# Changing a nanobody against a DUF3237 protein

Target, a DUF3237 family protein from Betaproteobacteria: MPILGGEVHGNDWTARVLRGGADFQMIVNQSLAELDARYVLETDAGDMIFVQNRAVRTAPPEVMARLIRGEKVDPQLVYFRCTPQFETASKTLSWISEKLFIGTGARHPDKVVMRFFEVM

Starting nanobody (the binder), numbered sequentially: DVQLVESGGGLVQAGGSLRLSCAASGFTFSTYGMYWGRQAPGKGREWVSGIRYDSRSTAYASSVKGRFTISRDNAKNTLYLQMNNLKPEDTALYYCVKKVDNAIYIGPLTDDDLYWGQGTQVTVSS

A model of the two together, with the target as the first chain:
């Protein structure tokens, strides 16, 4: 699935998701999808951050079918968790490559929203 | 309860300086990134600057970069904004801002994702 853009709101920075990335999805069974998304963020300062985000999404088969059809689904019915990794040449954001993150996601009919939490 | 209390605003001539403070309580300040936002009369809210919880990184809107400096003192639970070389277009109500969690968001922010202080008025005369 191609990635066409998006807003990024860090704790101290903002960015946009550049067009040209992709989310590679493998439907393992009726209740499980594995995801591997790769894309670039451009900060307002012009720094580039490469993201590779591996995720699992699980739900009962009927809920998964609704998601695949593009129907609105209550995020509480879906387990959607990820482990993003970052690479950047940015000096001001070099810390982002030094930390582990875990995240949550929610798939909407027209977008996927993610929240990435630094493991403290 | 999360409380964000701004102070240090006032009336200043163009080219002047002000230092804003935000006293924070009701959460573990030292684990959250913090932001300054502003709202000029008759305009929408604008992000101004942000700072990582450990001060290892900061960011600025292009309109204020080089003139404003964000900082924090985690021992005092206080966020600061040093504003130098002020211009009339900097006139606004300035807010201390916190996200409800400390995540990086991929996707839009909504009003439900943010705590805003009451604001402190900065007026820059020409």
């Amino acid at each position: 699935m191609p990635i066409l853009g998006g807003e990024v709101h860090g704790n101290d920075w903002t960015a946009r998701v550049l067009r040209g990335g992709a989310d590679f999805q493998m439907i393992v069974n009726q209740s499980l999808a594995e995801l591997d998304a790769r894309y670039v963020l451009e900060t307002d300062a012009g720094d580039m951050i490469f993201v590779q985000n591996r995720a699992v999404r699980t739900a009962p088969p009927e809920v998964m079918a609704r998601l695949i059809r593009g129907e609105k689904v209550d995020p509480q019915l879906v387990y959607f968790r990820c482990t993003p990794q970052f690479e950047t040449a940015s000096k001001t954001l070099s810390w982002i490559s030094e930390k582990l993150f875990i995240g949550t996601g929610a798939r909407h009919p027209d977008k996927v929203v993610m929240r990435f939490f630094e493991v403290m | 309860d999360v409380q964000l209390v701004e102070s240090g605003g006032g009336l200043v001539q163009a080219g002047g300086s002000l230092r804003l403070s935000c006293a924070a309580s009701g959460f573990t300040f030292s684990t959250y990134g913090m932001y300054w936002g502003r709202q000029a009369p008759g305009k929408g809210r604008e992000w101004v600057s942000g700072i990582r919880y450990d001060s290892r990184s900061t960011a600025y809107a292009s309109s204020v970069k080089g003139r404003f400096t964000i900082s924090r003192d985690n021992a005092k639970n206080t966020l600061y904004l040093q504003m130098n070389n002020l211009k009339p277009e900097d006139t606004a109500l300035y807010y201390c801002v916190k996200k409800v969690d400390n995540a990086i968001y991929i996707g839009p922010l909504t009003d439900d994702d943010l705590y805003w202080g009451q604001g402190t008025q900065v007026t820059v005369s020409s």

All structures and outcomes here are a model's predictions, plausible but untested by experiment.

## Y35T

Q: Binder Tyr35, in CDR1, hydrogen-bonds to the backbone of target Gly10 and Asn11 and rests against Asn11. What does threonine do here?

A: The change is predicted to be severely damaging. The model cannot place the variant reliably, perhaps because threonine is too short to reach this target loop.

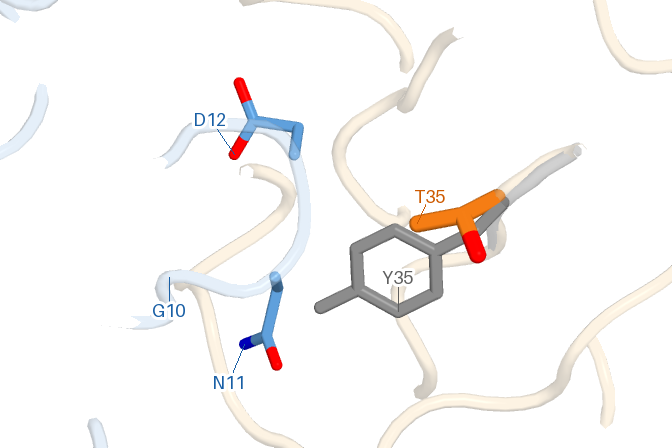
Y35T on the earlier pose near target Gly10, Asn11 and Asp12, with the old side chain gray, the new one orange and the target blue. Dashes in these pictures mark polar contacts in a single prediction; the text follows the consensus of the predictions, so the two can differ.

## S57K

Q: Binder Ser57, in CDR2, hydrogen-bonds to target Asp12 and Trp95. How does lysine compare?

A: Lysine is predicted to be harmful. It finds no lasting partner, and binder Arg52 loses its packing on target Trp95. A long, charged chain probably fits poorly where a small hydroxyl sat.

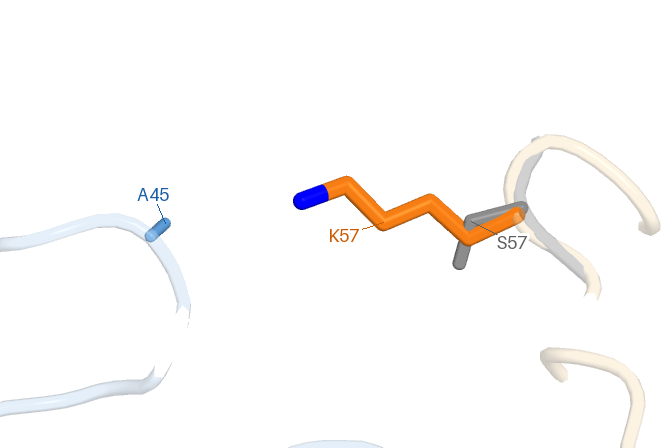
S57K near target Ala45, with the old binder overlaid on the new pose.

## M34N

Q: Binder Met34, in CDR1, only grazes target Asn11. What follows from asparagine?

A: This change is predicted to be advantageous and enters the working design. Asn34 also just grazes target Asn11, while binder Tyr35 loses its bond to that residue's backbone. The contacts do not explain the gain.

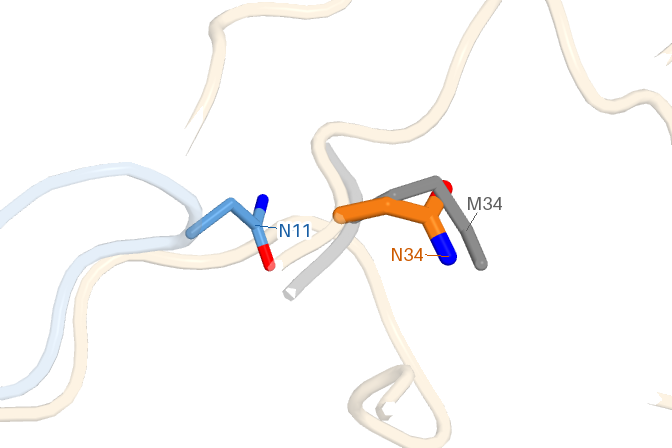
M34N beside target Asn11.

## T31K+Y53F+I106V+G107P

Q: Binder Thr31 and Tyr53 touch target Met120, and Tyr53 hydrogen-bonds to target Glu118. In CDR3, Ile106 packs against target Val8, Met114 and Phe116, while Gly107 pairs backbones with target Glu7. How do these changes fare?

A: Together they are predicted to be very harmful. Lys31 has no stable contact, Phe53 loses target Glu118, and Val106 loses target Val8. Pro107, lacking an amide hydrogen, gives up the backbone bond. Any of these losses could contribute.

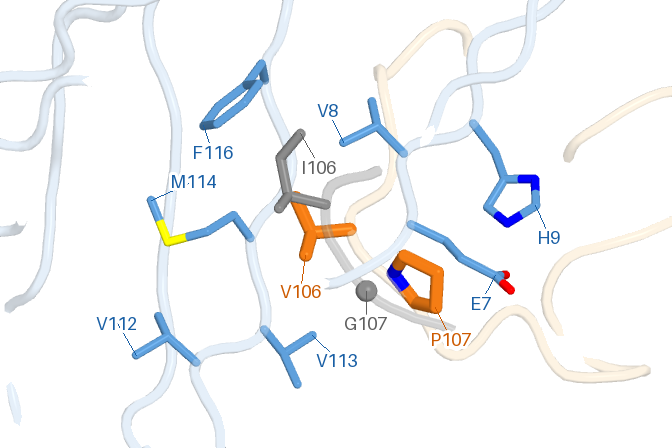
I106V and G107P near target Glu7, Val8, His9, Met114 and Phe116.

## N34Y

Q: Binder Asn34 lies at the fringe of target Asn11. What about a large aromatic ring?

A: Tyrosine is predicted to be damaging. It scarcely meets the target either, and binder Thr31 loses its packing on target Met120. Position 34 may act indirectly, by shaping the binder's loops.

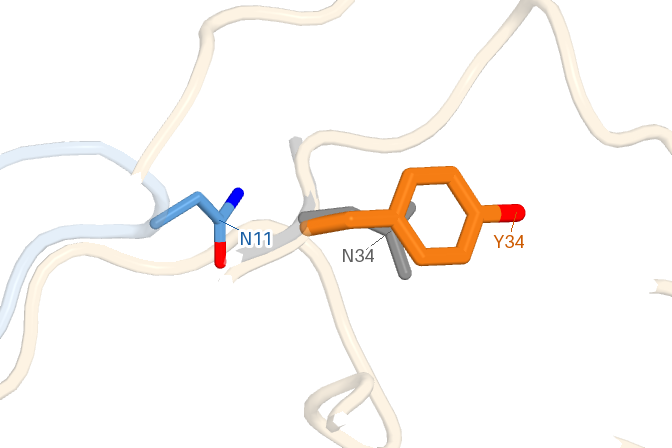
N34Y beside target Asn11.

## Y35L+R56F+I104M+P108Q

Q: Binder Tyr35 now just brushes target Asn11, and Pro108 skims the target around Glu7. Binder Arg56 lies on target Trp95 and salt-bridges to Glu98, while binder Ile104 packs against target Trp13 and Phe101. What does replacing all four do?

A: The set is predicted to be highly damaging. Leu35 packs against target Asn11 and Gln108 against target Glu7, but Phe56 forfeits the salt bridge. Met104 trades target Phe101 for Phe86, Ile96 and Phe116. No single cause can be isolated.

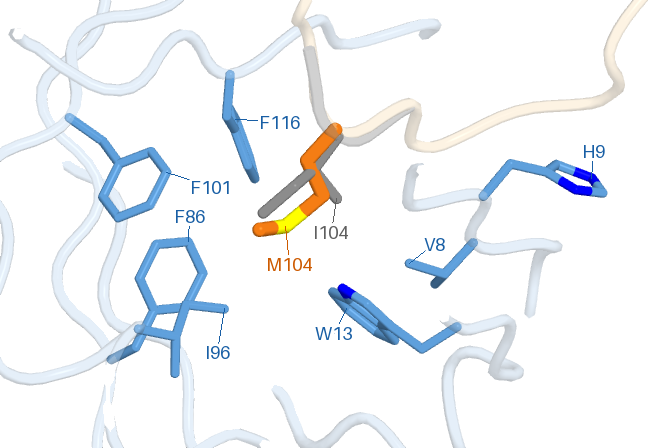
I104M among target Trp13, Phe86, Ile96, Phe101 and Phe116.

## S57D

Q: Binder Ser57 hydrogen-bonds to target Asp12 and Trp95. How does aspartate behave?

A: It is predicted to be harmful. Asp57 loses those bonds and sits against the like charge of target Asp12. Since lysine also falls short, the site seems to prefer a small, neutral hydroxyl.

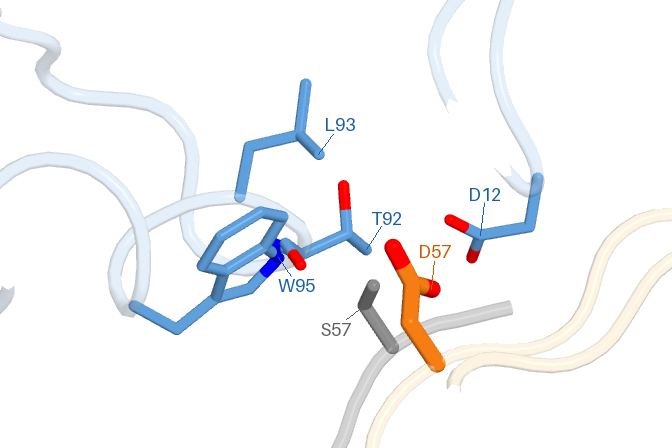
S57D near target Asp12, Thr92, Leu93 and Trp95.

## I106P

Q: Binder Ile106 pairs backbones with target Met114 and packs against it, Val8 and Phe116. What happens with proline?

A: Proline is predicted to be severely harmful, and no dependable pose emerges. It cannot donate a backbone hydrogen bond, so it likely disrupts CDR3's pairing with the target strand.

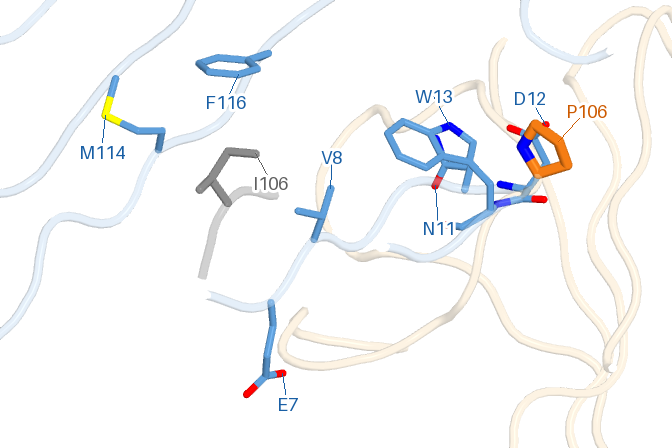
I106P on the earlier pose near target Val8, Met114 and Phe116.

## G50N+I51K+I106E+L109H

Q: Binder Gly50 and Ile51, in CDR2, hardly meet target Asp12. Binder Ile106 occupies the hydrophobic patch at target Val8, Met114 and Phe116, and binder Leu109 leans on target His9. How do polar replacements fare?

A: The combination is predicted to be very damaging. Asn50 touches target Asp12, Lys51 finds no steady partner, and His109 adds a backbone bond to target Glu7. Glu106 hydrogen-bonds to target Tyr39 but brings charge into a nonpolar site, one plausible cost among several.

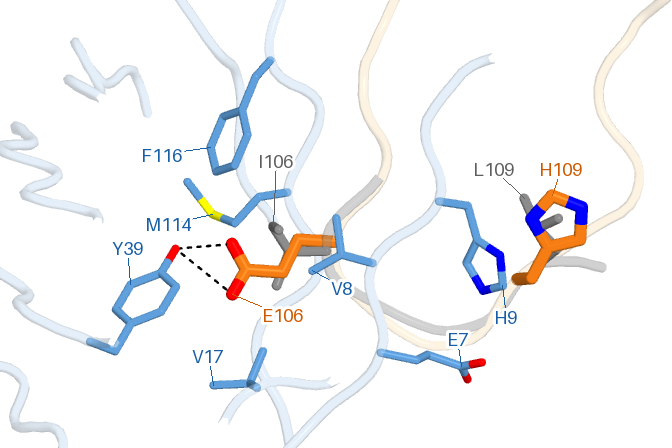
I106E and L109H near target Glu7, Val8, His9, Tyr39, Met114 and Phe116.

## R52Y

Q: Binder Arg52, in CDR2, rests on target Trp95 and salt-bridges to target Glu118, near the like charge of target Lys99. What does tyrosine bring?

A: The change is predicted to be strongly harmful. Tyr52 hydrogen-bonds to target Asp12 and Trp95, but the salt bridge disappears and binder Tyr53 also loses Glu118. The new bonds apparently cannot replace arginine's charge and reach.

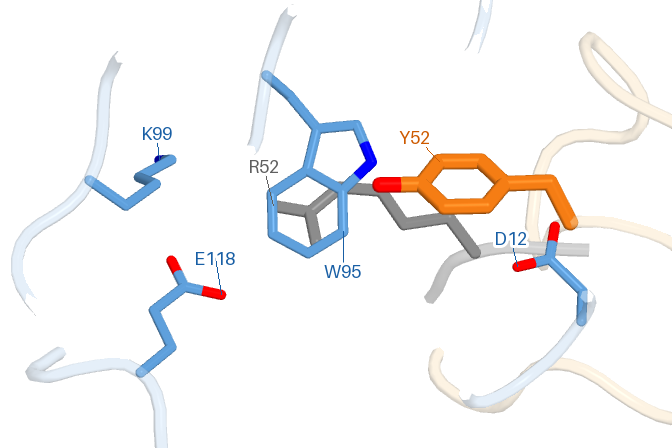
R52Y among target Asp12, Trp95, Lys99 and Glu118.

## N34G+G50S+I51M+L109P

Q: Binder Asn34, Gly50 and Ile51 only skim target Asn11 or Asp12, while binder Leu109 packs against target His9. What is the effect of changing them together?

A: This variant's changes are predicted to be severely damaging, leaving its placement uncertain. Glycine might loosen CDR1, or proline distort CDR3, but their effects cannot be separated.

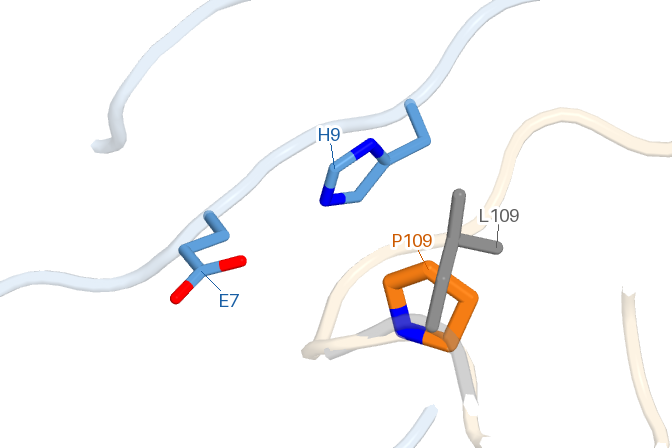
L109P near target Glu7 and His9.

## R56N+K99L+Y105T+D113Q

Q: Binder Arg56 contacts target Trp95 and Glu98. In CDR3, Lys99 hydrogen-bonds to target His9, Gly10 and Asn11, Tyr105 lies on target Arg115, and Asp113 salt-bridges to that arginine. How does this set perform?

A: It is predicted to be helpful, and all four changes join the working design. Leu99 packs along target His9 to Asn11. Thr105 hydrogen-bonds to target Arg115 and retains the backbone bond to target His9. Asn56 and Gln113 make little contact.

Binder Tyr35 now rests on target Asp12 and Thr14, and binder Trp47 bonds to Asp12's backbone. This altered fit may outweigh the lost salt bridges, though no change can be credited alone.

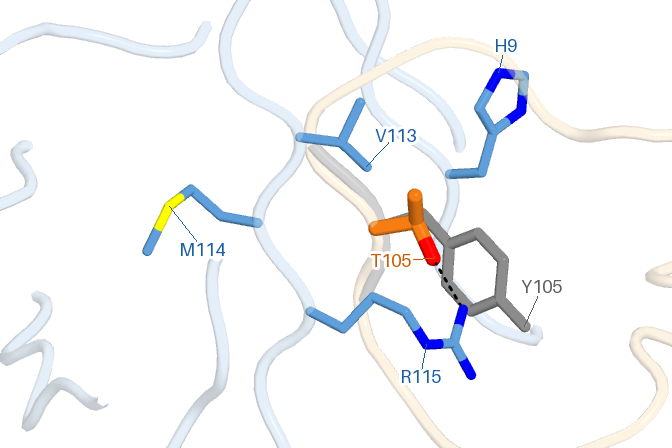
Y105T near target His9, Val113, Met114 and Arg115.

## I104F

Q: Binder Ile104 nestles among target Trp13, Phe101 and Phe116, pairing backbones with Phe116. What does a larger hydrophobic side chain do?

A: Phenylalanine is predicted to be damaging. It additionally reaches target Val8, Phe86 and Ile96, but binder Tyr35 and Trp47 lose their hold on target Asp12. The bulkier ring may shift the binder.

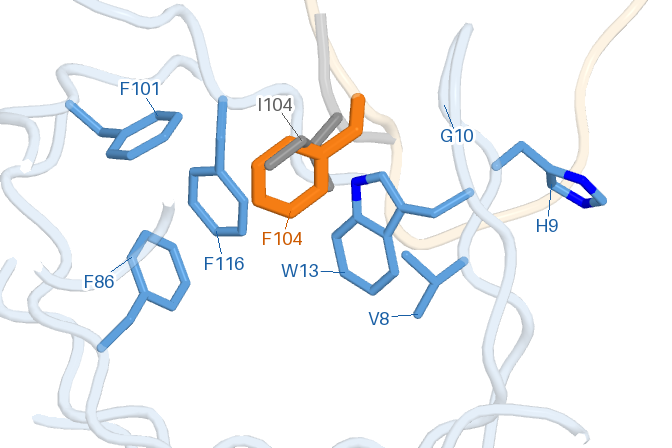
I104F among target Val8, Trp13, Phe86, Phe101 and Phe116.

## Y35L+G50V+I106L+L109T

Q: Binder Tyr35 rests on target Asp12 and Thr14, with binder Gly50 grazing Asp12. Binder Ile106 contacts target Val8, Met114 and Phe116, and binder Leu109 target His9. What do these replacements yield?

A: They are predicted to be highly harmful, and the model settles on no trustworthy pose. Altering both the Asp12 contact and CDR3's packing may be too much, but the cause is unresolved.

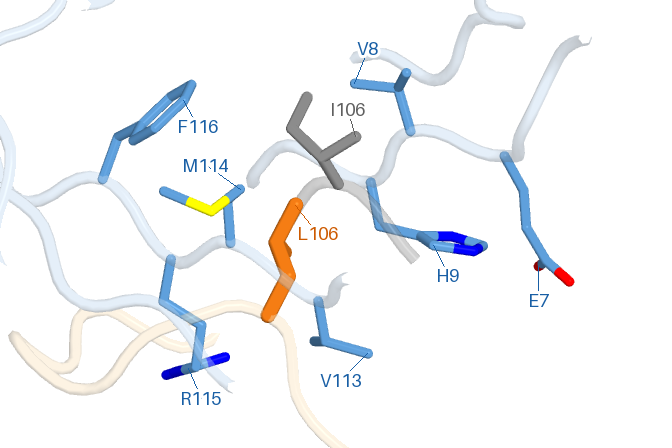
I106L on the earlier pose near target Val8, Met114 and Phe116.

## I106G

Q: Binder Ile106 offers both a backbone bond to target Met114 and packing against target Val8, Met114 and Phe116. What if its side chain is removed?

A: Glycine is predicted to be very damaging. The backbone bond survives but the packing vanishes, suggesting that this site needs hydrophobic bulk as well.

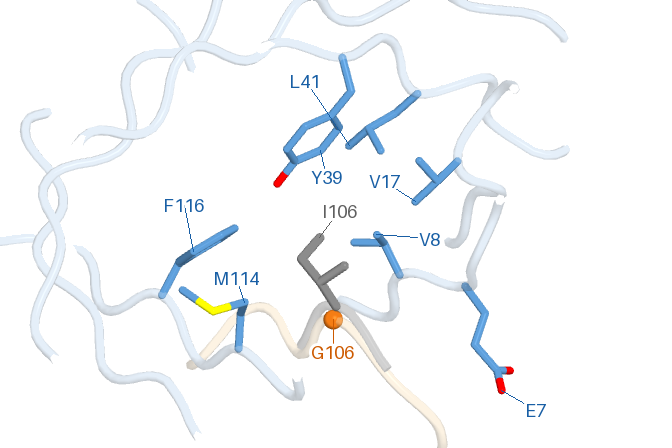
I106G near target Val8, Met114 and Phe116.

## What the predictions favor

The best design carries M34N+R56N+K99L+Y105T+D113Q. It is predicted to be far better than the start, with a confidently modelled interface.

Final sequence: DVQLVESGGGLVQAGGSLRLSCAASGFTFSTYGNYWGRQAPGKGREWVSGIRYDSNSTAYASSVKGRFTISRDNAKNTLYLQMNNLKPEDTALYYCVKLVDNAITIGPLTDDQLYWGQGTQVTVSS

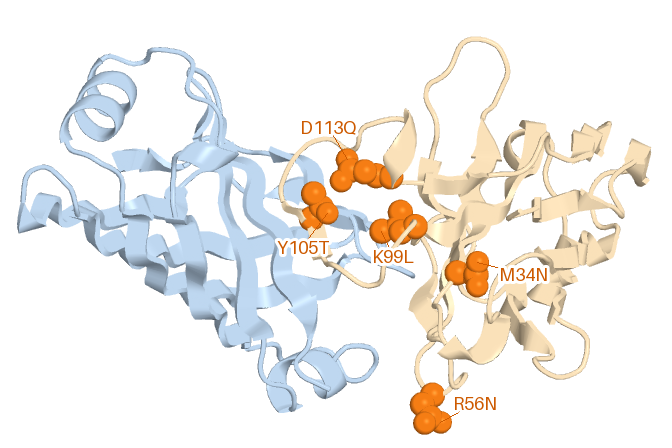
The final complex, with the target pale blue, the binder pale orange and the changed side chains as orange spheres.

The predictions favor a CDR3 whose residues 104 to 107 pair backbones with target Phe116, His9, Met114 and Glu7. Isoleucine suits binder position 104, against target Trp13, Phe101 and Phe116, and position 106, against target Val8, Met114 and Phe116. Leu99 and Thr105 complement this core, though they are supported only as part of a group.

Around target Asp12 and Trp95, the model prefers tyrosine at binder position 35, arginine at 52 and a small hydroxyl at 57. Framework Trp47 adds contacts, and asparagine does best of the residues tried at 34.

Avoid proline or glycine at binder position 106, phenylalanine at 104, charge at 57 and a short side chain at 35. Extra contacts at one position are not predicted to guarantee a better fit overall.